Student: The target is a glutathione-specific gamma-glutamylcyclotransferase from a Rhodospirillaceae bacterium, or possibly one domain of it: MAREHWVFGYGSLMWQPDFPYVERRPALLTGWHRAHALYSTLSWGSAARPGLILTLVPGGECLGSVFRVAPGHWWRTQGYLRRREAAYRHILVPVHTRQGIVSALTFAADPRHPRYVGKQPLARGAMLVAQGEGRNGTSRGYLAGTISAIRGIGGQPEPALQRLQAKVGVIGKKIH

The starting design is a 67-residue minibinder: MASEKEISEQVSRLEKMAKDPNAKLSHVGGKIRFLRKLYKGQFSKKNLKRLNKVTKAWRKAVKKASE

Here is the predicted structure of the unmutated complex.
């Protein structure tokens, strides 16, 4: 029986996976939703000006992308993701695709991690997203990229993401 | 935009799954939610009616299983 290795992305993985994959599908994860609840102090923010990025928290559902990784690439991909997603709990979850349910590796909130801050009030979340600039890009770019990726697979971004983007836009005009 | 053919085929797969006595009710529910999110605003009147019928049957089955 051939083993299939899948990764479910709901944030930057949707638009910047940076690992080799042989297939990508729209996918729904039930029982979890994405939320801006993790400080970014290196990749999408800095220690001086932290950003805010996504994690998965219990409840609801999350439309994202699932990536199939060839068996010959899986070990290296796991190593890469272990480093990239070190602030998260790594879990296997069932996700729904057009072709059926697949079991996928994904990255859930770790409430004990020092950078986990939980859901923020809109104004504070938007300020953090507006200010965060790090090695990989900006928290603004992370949010915009994720919204674009959700639309690209045919979905609609959650109202919370759209409200956040609108508020970030207002803040950006005031500080630029 | 998905084609009418693509959406109709996915609804047909859901209908078949919902009638399968071996299918888990949670999986049927998850597929319903997936299709509604993926094709929001794109269902024809015919396909939306089909989806609503399966959803209603699924809700009844879930209620009966919880009794």

Where do they meet?

Tutor: The target offers strand residues, including Pro26, Leu28, Glu61, Leu63 and His96, and neighbouring loops carrying Thr97, Arg98 and Gly154. The binder faces them mainly with helix 2, while helix 1 reaches Arg98. All structures and outcomes here are computed predictions, not measurements. Each trial is compared with the template, the best design so far.

Student: The first trial is G30Q. The binder's Gly30, in helix 2, only grazes the target's Leu28, Thr30 and His96. What happens?

Tutor: It ranks worse than the template. The variant has no reliable docked position, so its contacts cannot be read. Glutamine may need more room than this spot allows.

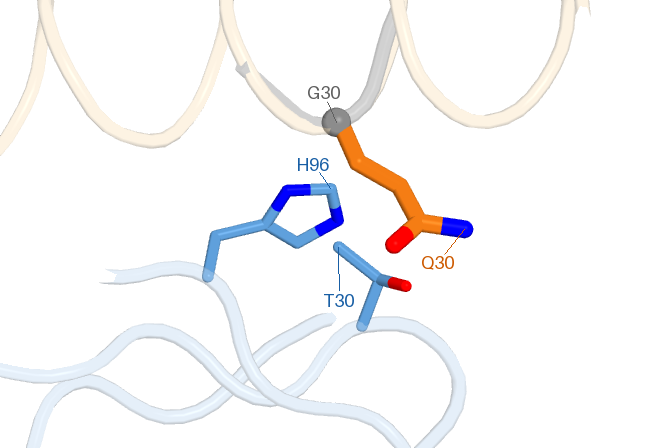
G30Q laid onto the earlier design's pose, with the old residue gray, the new one orange and the target's Thr30 and His96 blue. These views use one predicted model apiece and draw its polar contacts as dashes; the discussion ignores those that don't recur across predictions.

Student: What about F34N? The binder's Phe34 lies against the target's Pro26, Ala27, Leu28, Leu63, His96, Thr97 and Arg98.

Tutor: Predicted affinity decreases, and the binder's placement becomes uncertain. A small, polar asparagine probably cannot cover the largely nonpolar surface that the ring spans.

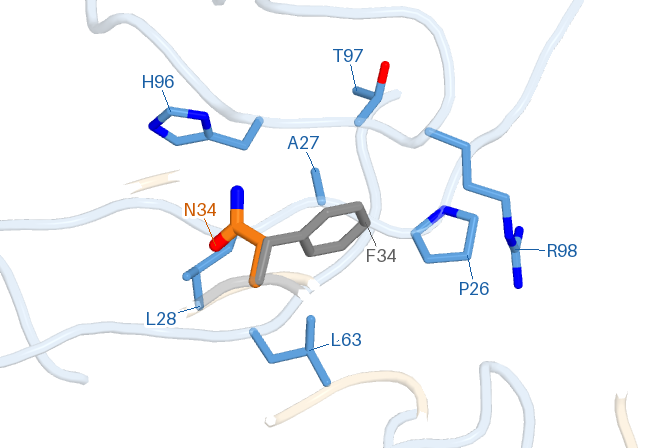
F34N laid onto the earlier pose, with target residues including Pro26, Leu28, Leu63 and His96.

Student: In K31Q, the old lysine in helix 2 hydrogen-bonds to the target's backbone at Thr97 and Arg98. How does glutamine compare?

Tutor: It outperforms lysine in silico and joins the template. Gln31 keeps the bond to the Thr97 backbone and trades the one at Arg98 for one to the target's His96. A neutral amide that both donates and accepts hydrogen bonds may suit this spot better than a positive charge near Arg98.

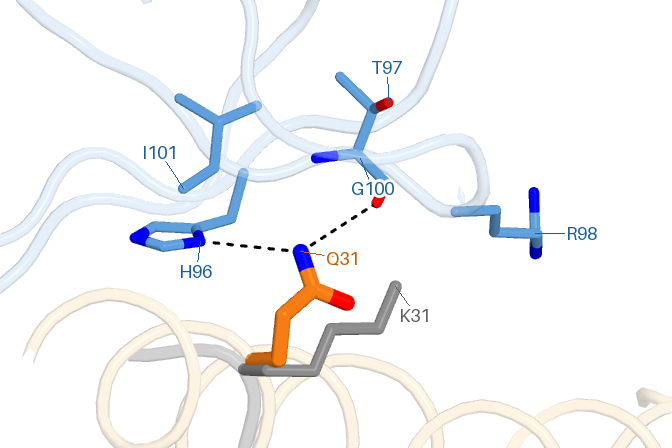
K31Q beside the target's His96, Thr97 and Arg98.

Student: Next is K37Y. The binder's Lys37 rests on the target's Leu28, Glu61 and Leu63, forming a salt bridge with Glu61.

Tutor: That scores far below the template, without a dependable binding pose. Tyrosine removes the charge that pairs with Glu61 and puts a rigid ring in place of a flexible chain; either could be costly.

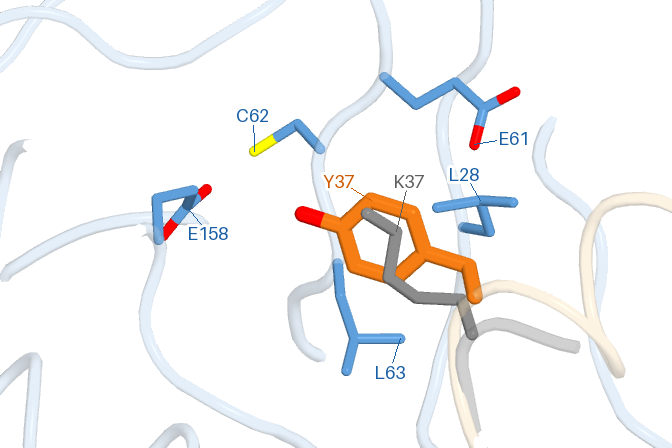
K37Y with the target's Leu28, Glu61 and Leu63.

Student: And G30A, where the binder's glycine just brushes the target's Leu28 and His96?

Tutor: It ranks far worse, with no trustworthy arrangement of the complex. Alanine usually favors a helix more than glycine does, so I suspect crowding: the helix may sit too close to the target even for a methyl group.

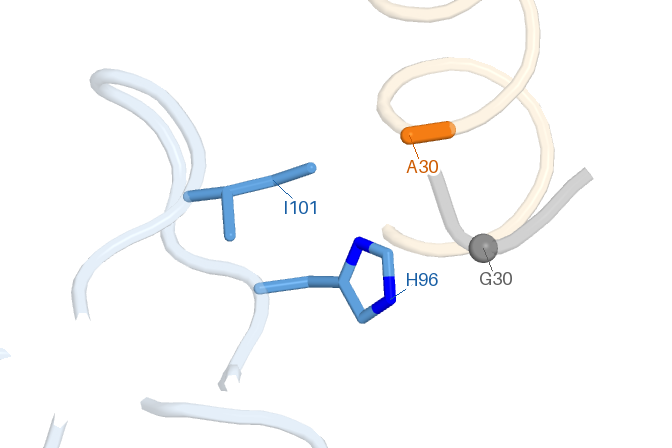
G30A near the target's His96 and Ile101.

Student: Y39E replaces a tyrosine at the end of helix 2 that hydrogen-bonds to the target's Arg98. What is the result?

Tutor: The change is predicted to be beneficial and is carried forward. Glu39 forms a salt bridge with Arg98, a plausible source of the gain, although the binder's Glu6 loses its own bridge to that arginine. The binder's Leu38 also shifts from Arg98 toward the target's Pro26 and Leu63.

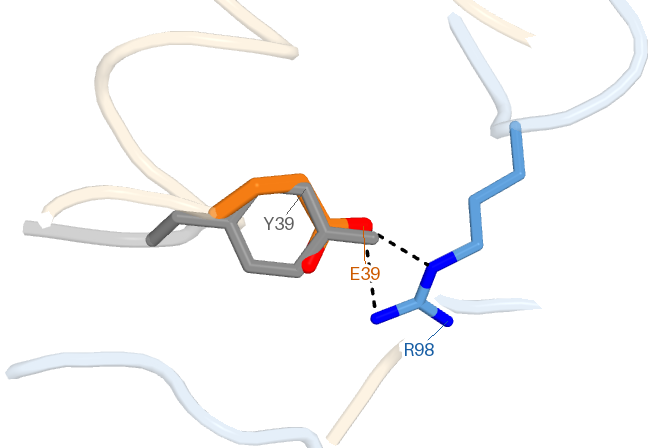
Y39E and the target's Arg98.

Student: Then E39P, at the binder glutamate now paired with the target's Arg98?

Tutor: It underperforms in silico. Pro39 makes only a glancing contact with the target's Gly154, and the binder's Leu38 comes away from Pro26 and Leu63. Proline offers Arg98 no polar partner and may also distort the end of the helix.

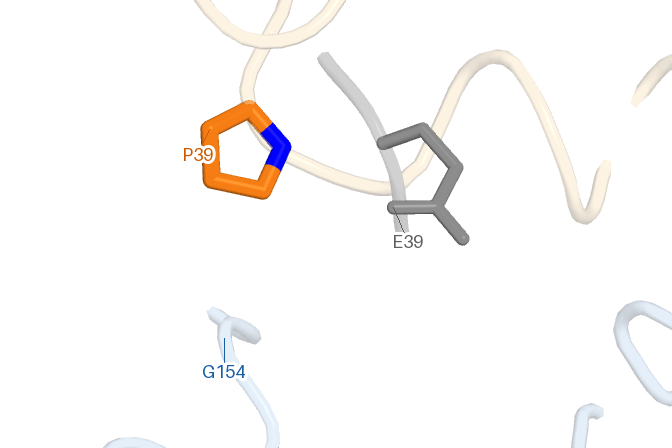
E39P near the target's Gly154, with the old binder laid onto the new pose.

Student: How about L38I? The binder's Leu38 sits against the target's Pro26, Leu63 and Gly154.

Tutor: Predicted affinity increases, so Ile38 enters the template. It holds on to Pro26 and Leu63 and meets the target's Arg98 instead of Gly154. The two side chains are equal in size, so isoleucine's branch nearer the backbone presumably fits this patch better.

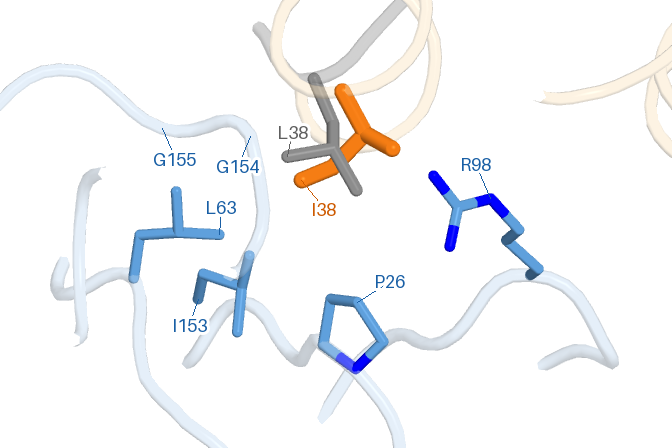
L38I among the target's Pro26, Leu63, Arg98 and Gly154.

Student: In K37R, the binder's lysine leans on the target's Leu28 and makes a salt bridge with Glu61. How does arginine do?

Tutor: It scores below the template, so lysine stays. Arg37 retains the salt bridge but loses the packing against Leu28 and Glu61. In this setting, the broader arginine tip may settle less well.

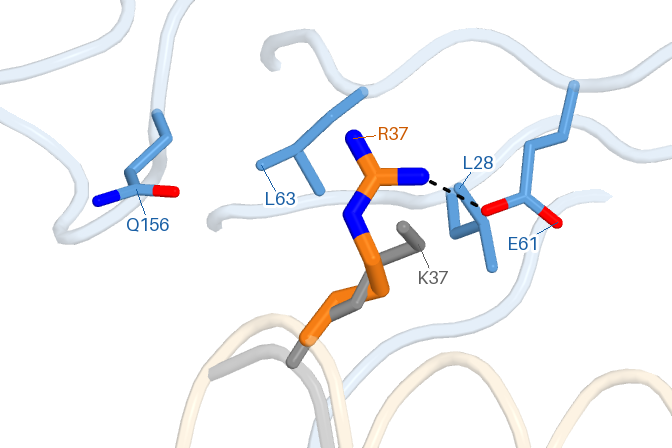
K37R with the target's Leu28, Glu61, Leu63 and Gln156.

Student: S3T alters a loop residue near the binder's N-terminus that has no lasting contact with the target.

Tutor: It is predicted to be neutral, and the template is unchanged. Thr3 stays clear of the target too, which probably explains the lack of effect.

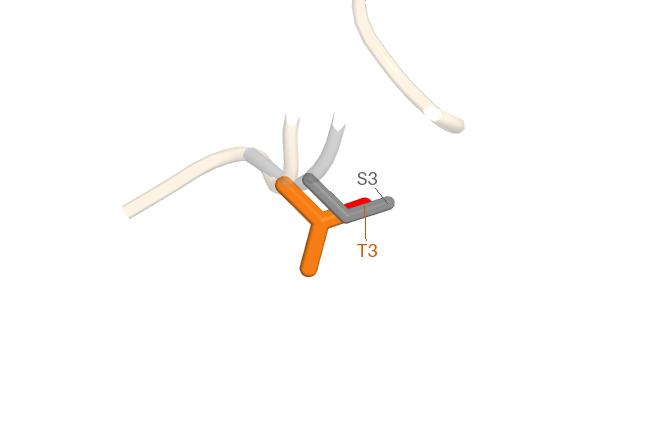
S3T, with no target residue close enough to be drawn.

Student: What does G30S do? The binder's glycine lightly touches the target's Leu28, Thr30 and His96.

Tutor: Predicted affinity decreases sharply, and the docking is uncertain. Small polar, small nonpolar and longer side chains have all fared poorly here, which points to a shortage of space.

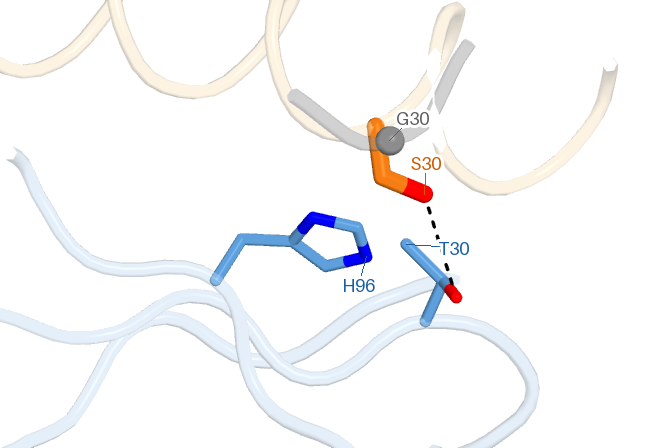
G30S beside the target's Thr30 and His96.

Student: Now Q10E/I38L/E39N/S44D. In the binder, Gln10 of helix 1 lies along the target's Arg98, Ile38 contacts Pro26, Leu63 and Arg98, and Glu39 pairs with Arg98. Ser44, in a loop, has no steady contact.

Tutor: Together they rank far worse. Glu10 gains a salt bridge to Arg98, but Asn39 merely skims that arginine, Leu38 meets the target only loosely, and Asp44 stays away. The weaker contacts at the end of helix 2 may outweigh the new bridge, though the loss cannot be assigned to any one change.

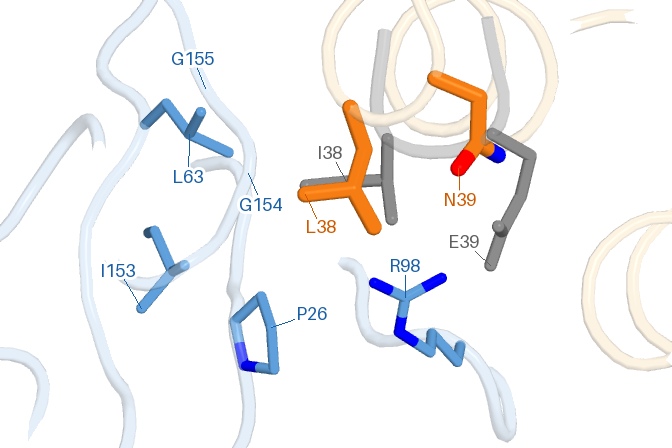
The I38L and E39N changes with target residues including Pro26, Leu63 and Arg98.

Student: And M17F/K37R/E39Y/A65S? The binder's Lys37 touches the target's Leu28 and pairs with Glu61, while Glu39 pairs with Arg98. Met17 in helix 1 and Ala65 in helix 3 make no regular contact.

Tutor: This set outperforms the template in silico and replaces it. Arg37 keeps the Glu61 bridge, rests on Leu63 and hydrogen-bonds to the target's Gln156 backbone, despite nearing the like charge of the target's Arg34. Tyr39 hydrogen-bonds to Arg98, and the binder's Glu6 and Gln10 regain their bonds to that residue. Phe17 and Ser65 remain off the interface.

Arg37 alone ranked worse, and tyrosine earlier ranked below glutamate at 39, so their value may depend on their surroundings, or the distant changes may contribute. The credit belongs to the set.

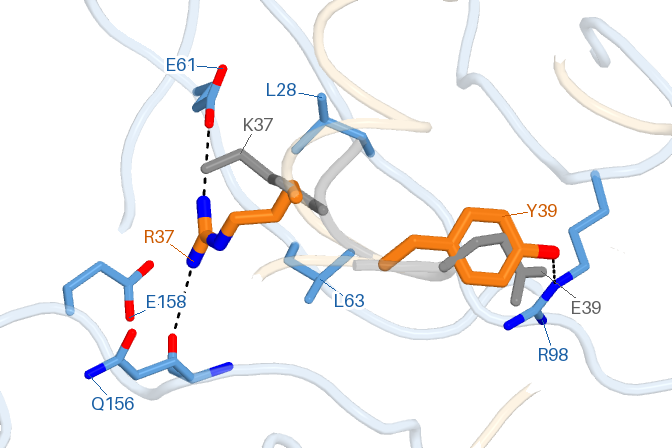
The K37R and E39Y changes with the target's Glu61, Leu63, Arg98 and Gln156.

Student: In R13K/L51F, the binder's Arg13 in helix 1 just reaches the target's Arg98, and Leu51 in helix 3 has no stable target contact. How does the pair fare?

Tutor: It scores above the template, and both changes are kept. Lys13 hydrogen-bonds to the Arg98 backbone, while Phe51 stays away from the target. The binder's Gln31 recovers a bond to the Thr97 backbone that the previous trial had lost. Those bonds may help, or Phe51 may steady the binder's fold; the effects cannot be separated.

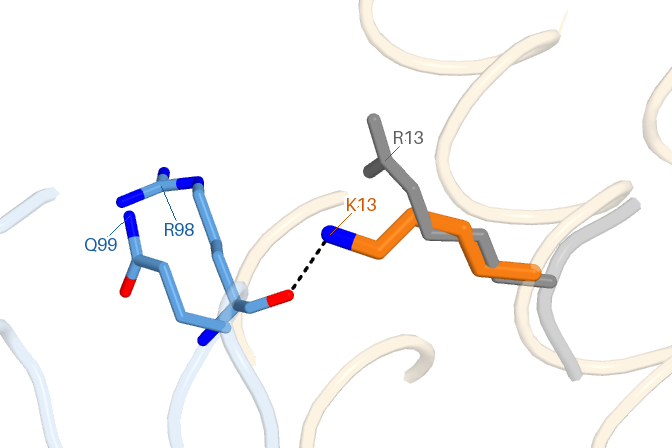
The R13K change beside the target's Arg98 and Gln99.

Student: What of R33Q? The binder's Arg33, in helix 2, forms a salt bridge with the target's Glu61.

Tutor: It is predicted to be strongly deleterious. Gln33 makes only faint contact with Leu28 and Glu61. The lost charge pair is the likely cause, and the binder's Arg37 apparently cannot compensate.

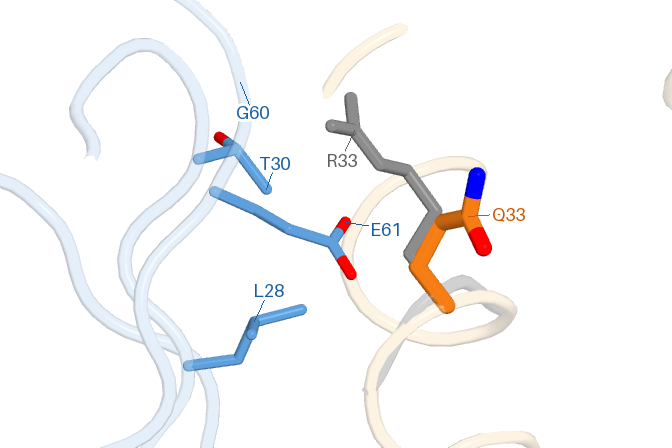
R33Q with the target's Leu28, Thr30, Gly60 and Glu61.

Student: Consider G30Y/Y39P. The binder's Gly30 grazes the target's Leu28, Thr30 and His96, and Tyr39 hydrogen-bonds to Arg98.

Tutor: The pair ranks far worse and yields no credible pose. A ring at 30 probably collides with the target, and proline cannot supply the bond to Arg98. Both fit earlier trials, but their shares are unknown.

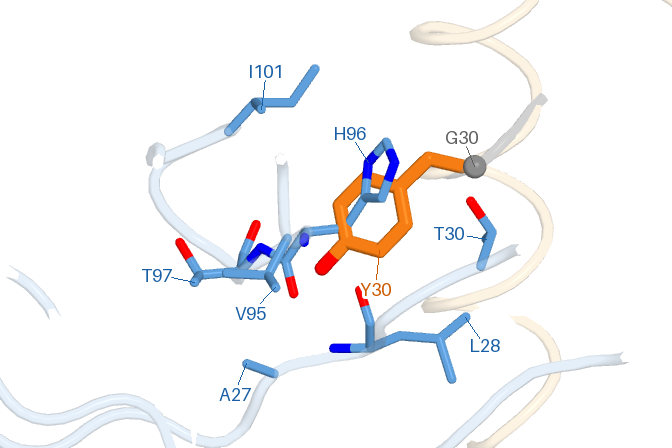
The G30Y change laid onto the earlier pose, with target residues including Leu28, Thr30 and His96.

Student: What happens with I38N? In this template, the binder's Ile38 nestles against the target's Leu63.

Tutor: It underperforms by a wide margin in silico, leaving the binding mode unresolved. Asparagine is fairly similar in size but polar, so this patch seems to need a nonpolar partner.

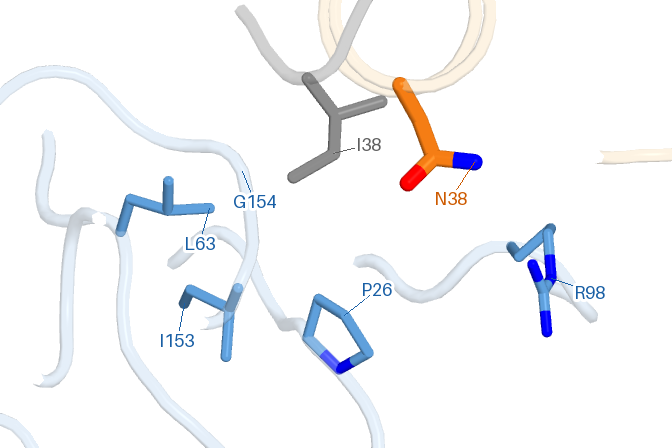
I38N with the target's Pro26, Leu63 and Arg98.

Student: And I38F, replacing that same isoleucine against the target's Leu63?

Tutor: It ranks worse. Phe38 contacts the target's Pro26, Arg98 and Gly154 but leaves Leu63, and the binder's Tyr39 loses its hydrogen bond to Arg98. The ring may be too bulky to fit without disturbing its neighbour.

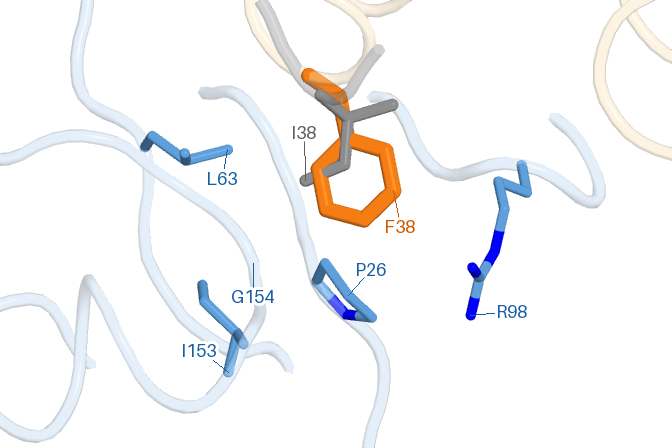
I38F among the target's Pro26, Leu63, Arg98 and Gly154.

Student: Which design is best overall?

Tutor: The template that emerges from R13K/L51F: MASEKEISEQVSKLEKFAKDPNAKLSHVGGQIRFLRRIYKGQFSKKNLKRFNKVTKAWRKAVKKSSE

It carries R13K/M17F/K31Q/K37R/L38I/L51F/A65S, with position 39 back at its original tyrosine. It ranks far better than the start, and its interface is predicted with confidence.

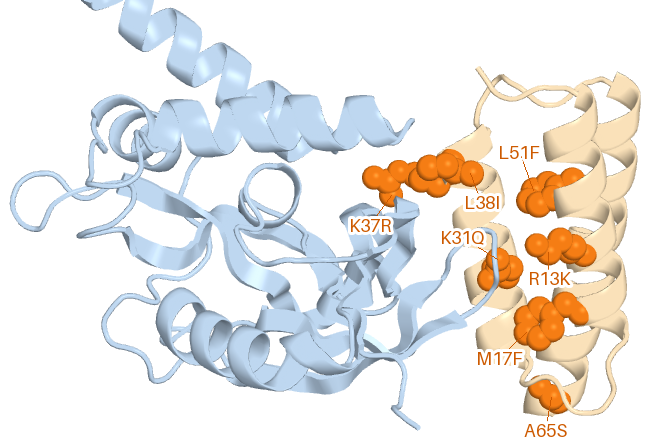
The final complex, with the target pale blue, the binder pale orange and the side chains that differ from the start as orange spheres.

Student: So what does this target want from a binder?

Tutor: The predictions favor a closely seated helix 2, with glycine at 30, phenylalanine at 34 over the patch around the target's Leu28 and Leu63, and a compact nonpolar isoleucine at 38. Beside these, they favor glutamine at 31 for the target's His96 and Thr97, and positive charges at 33 and 37 for its Glu61. Whether lysine or arginine suits 37 seems to depend on context.

The target's Arg98 is best served by a polar partner at 39, glutamate or tyrosine, and in the final design the binder's Glu6, Gln10 and Lys13 also engage it. The predictions argue against adding a side chain at 30, asparagine at 34 or 38, a bulky ring at 38, proline at 39, and giving up either positive charge facing Glu61.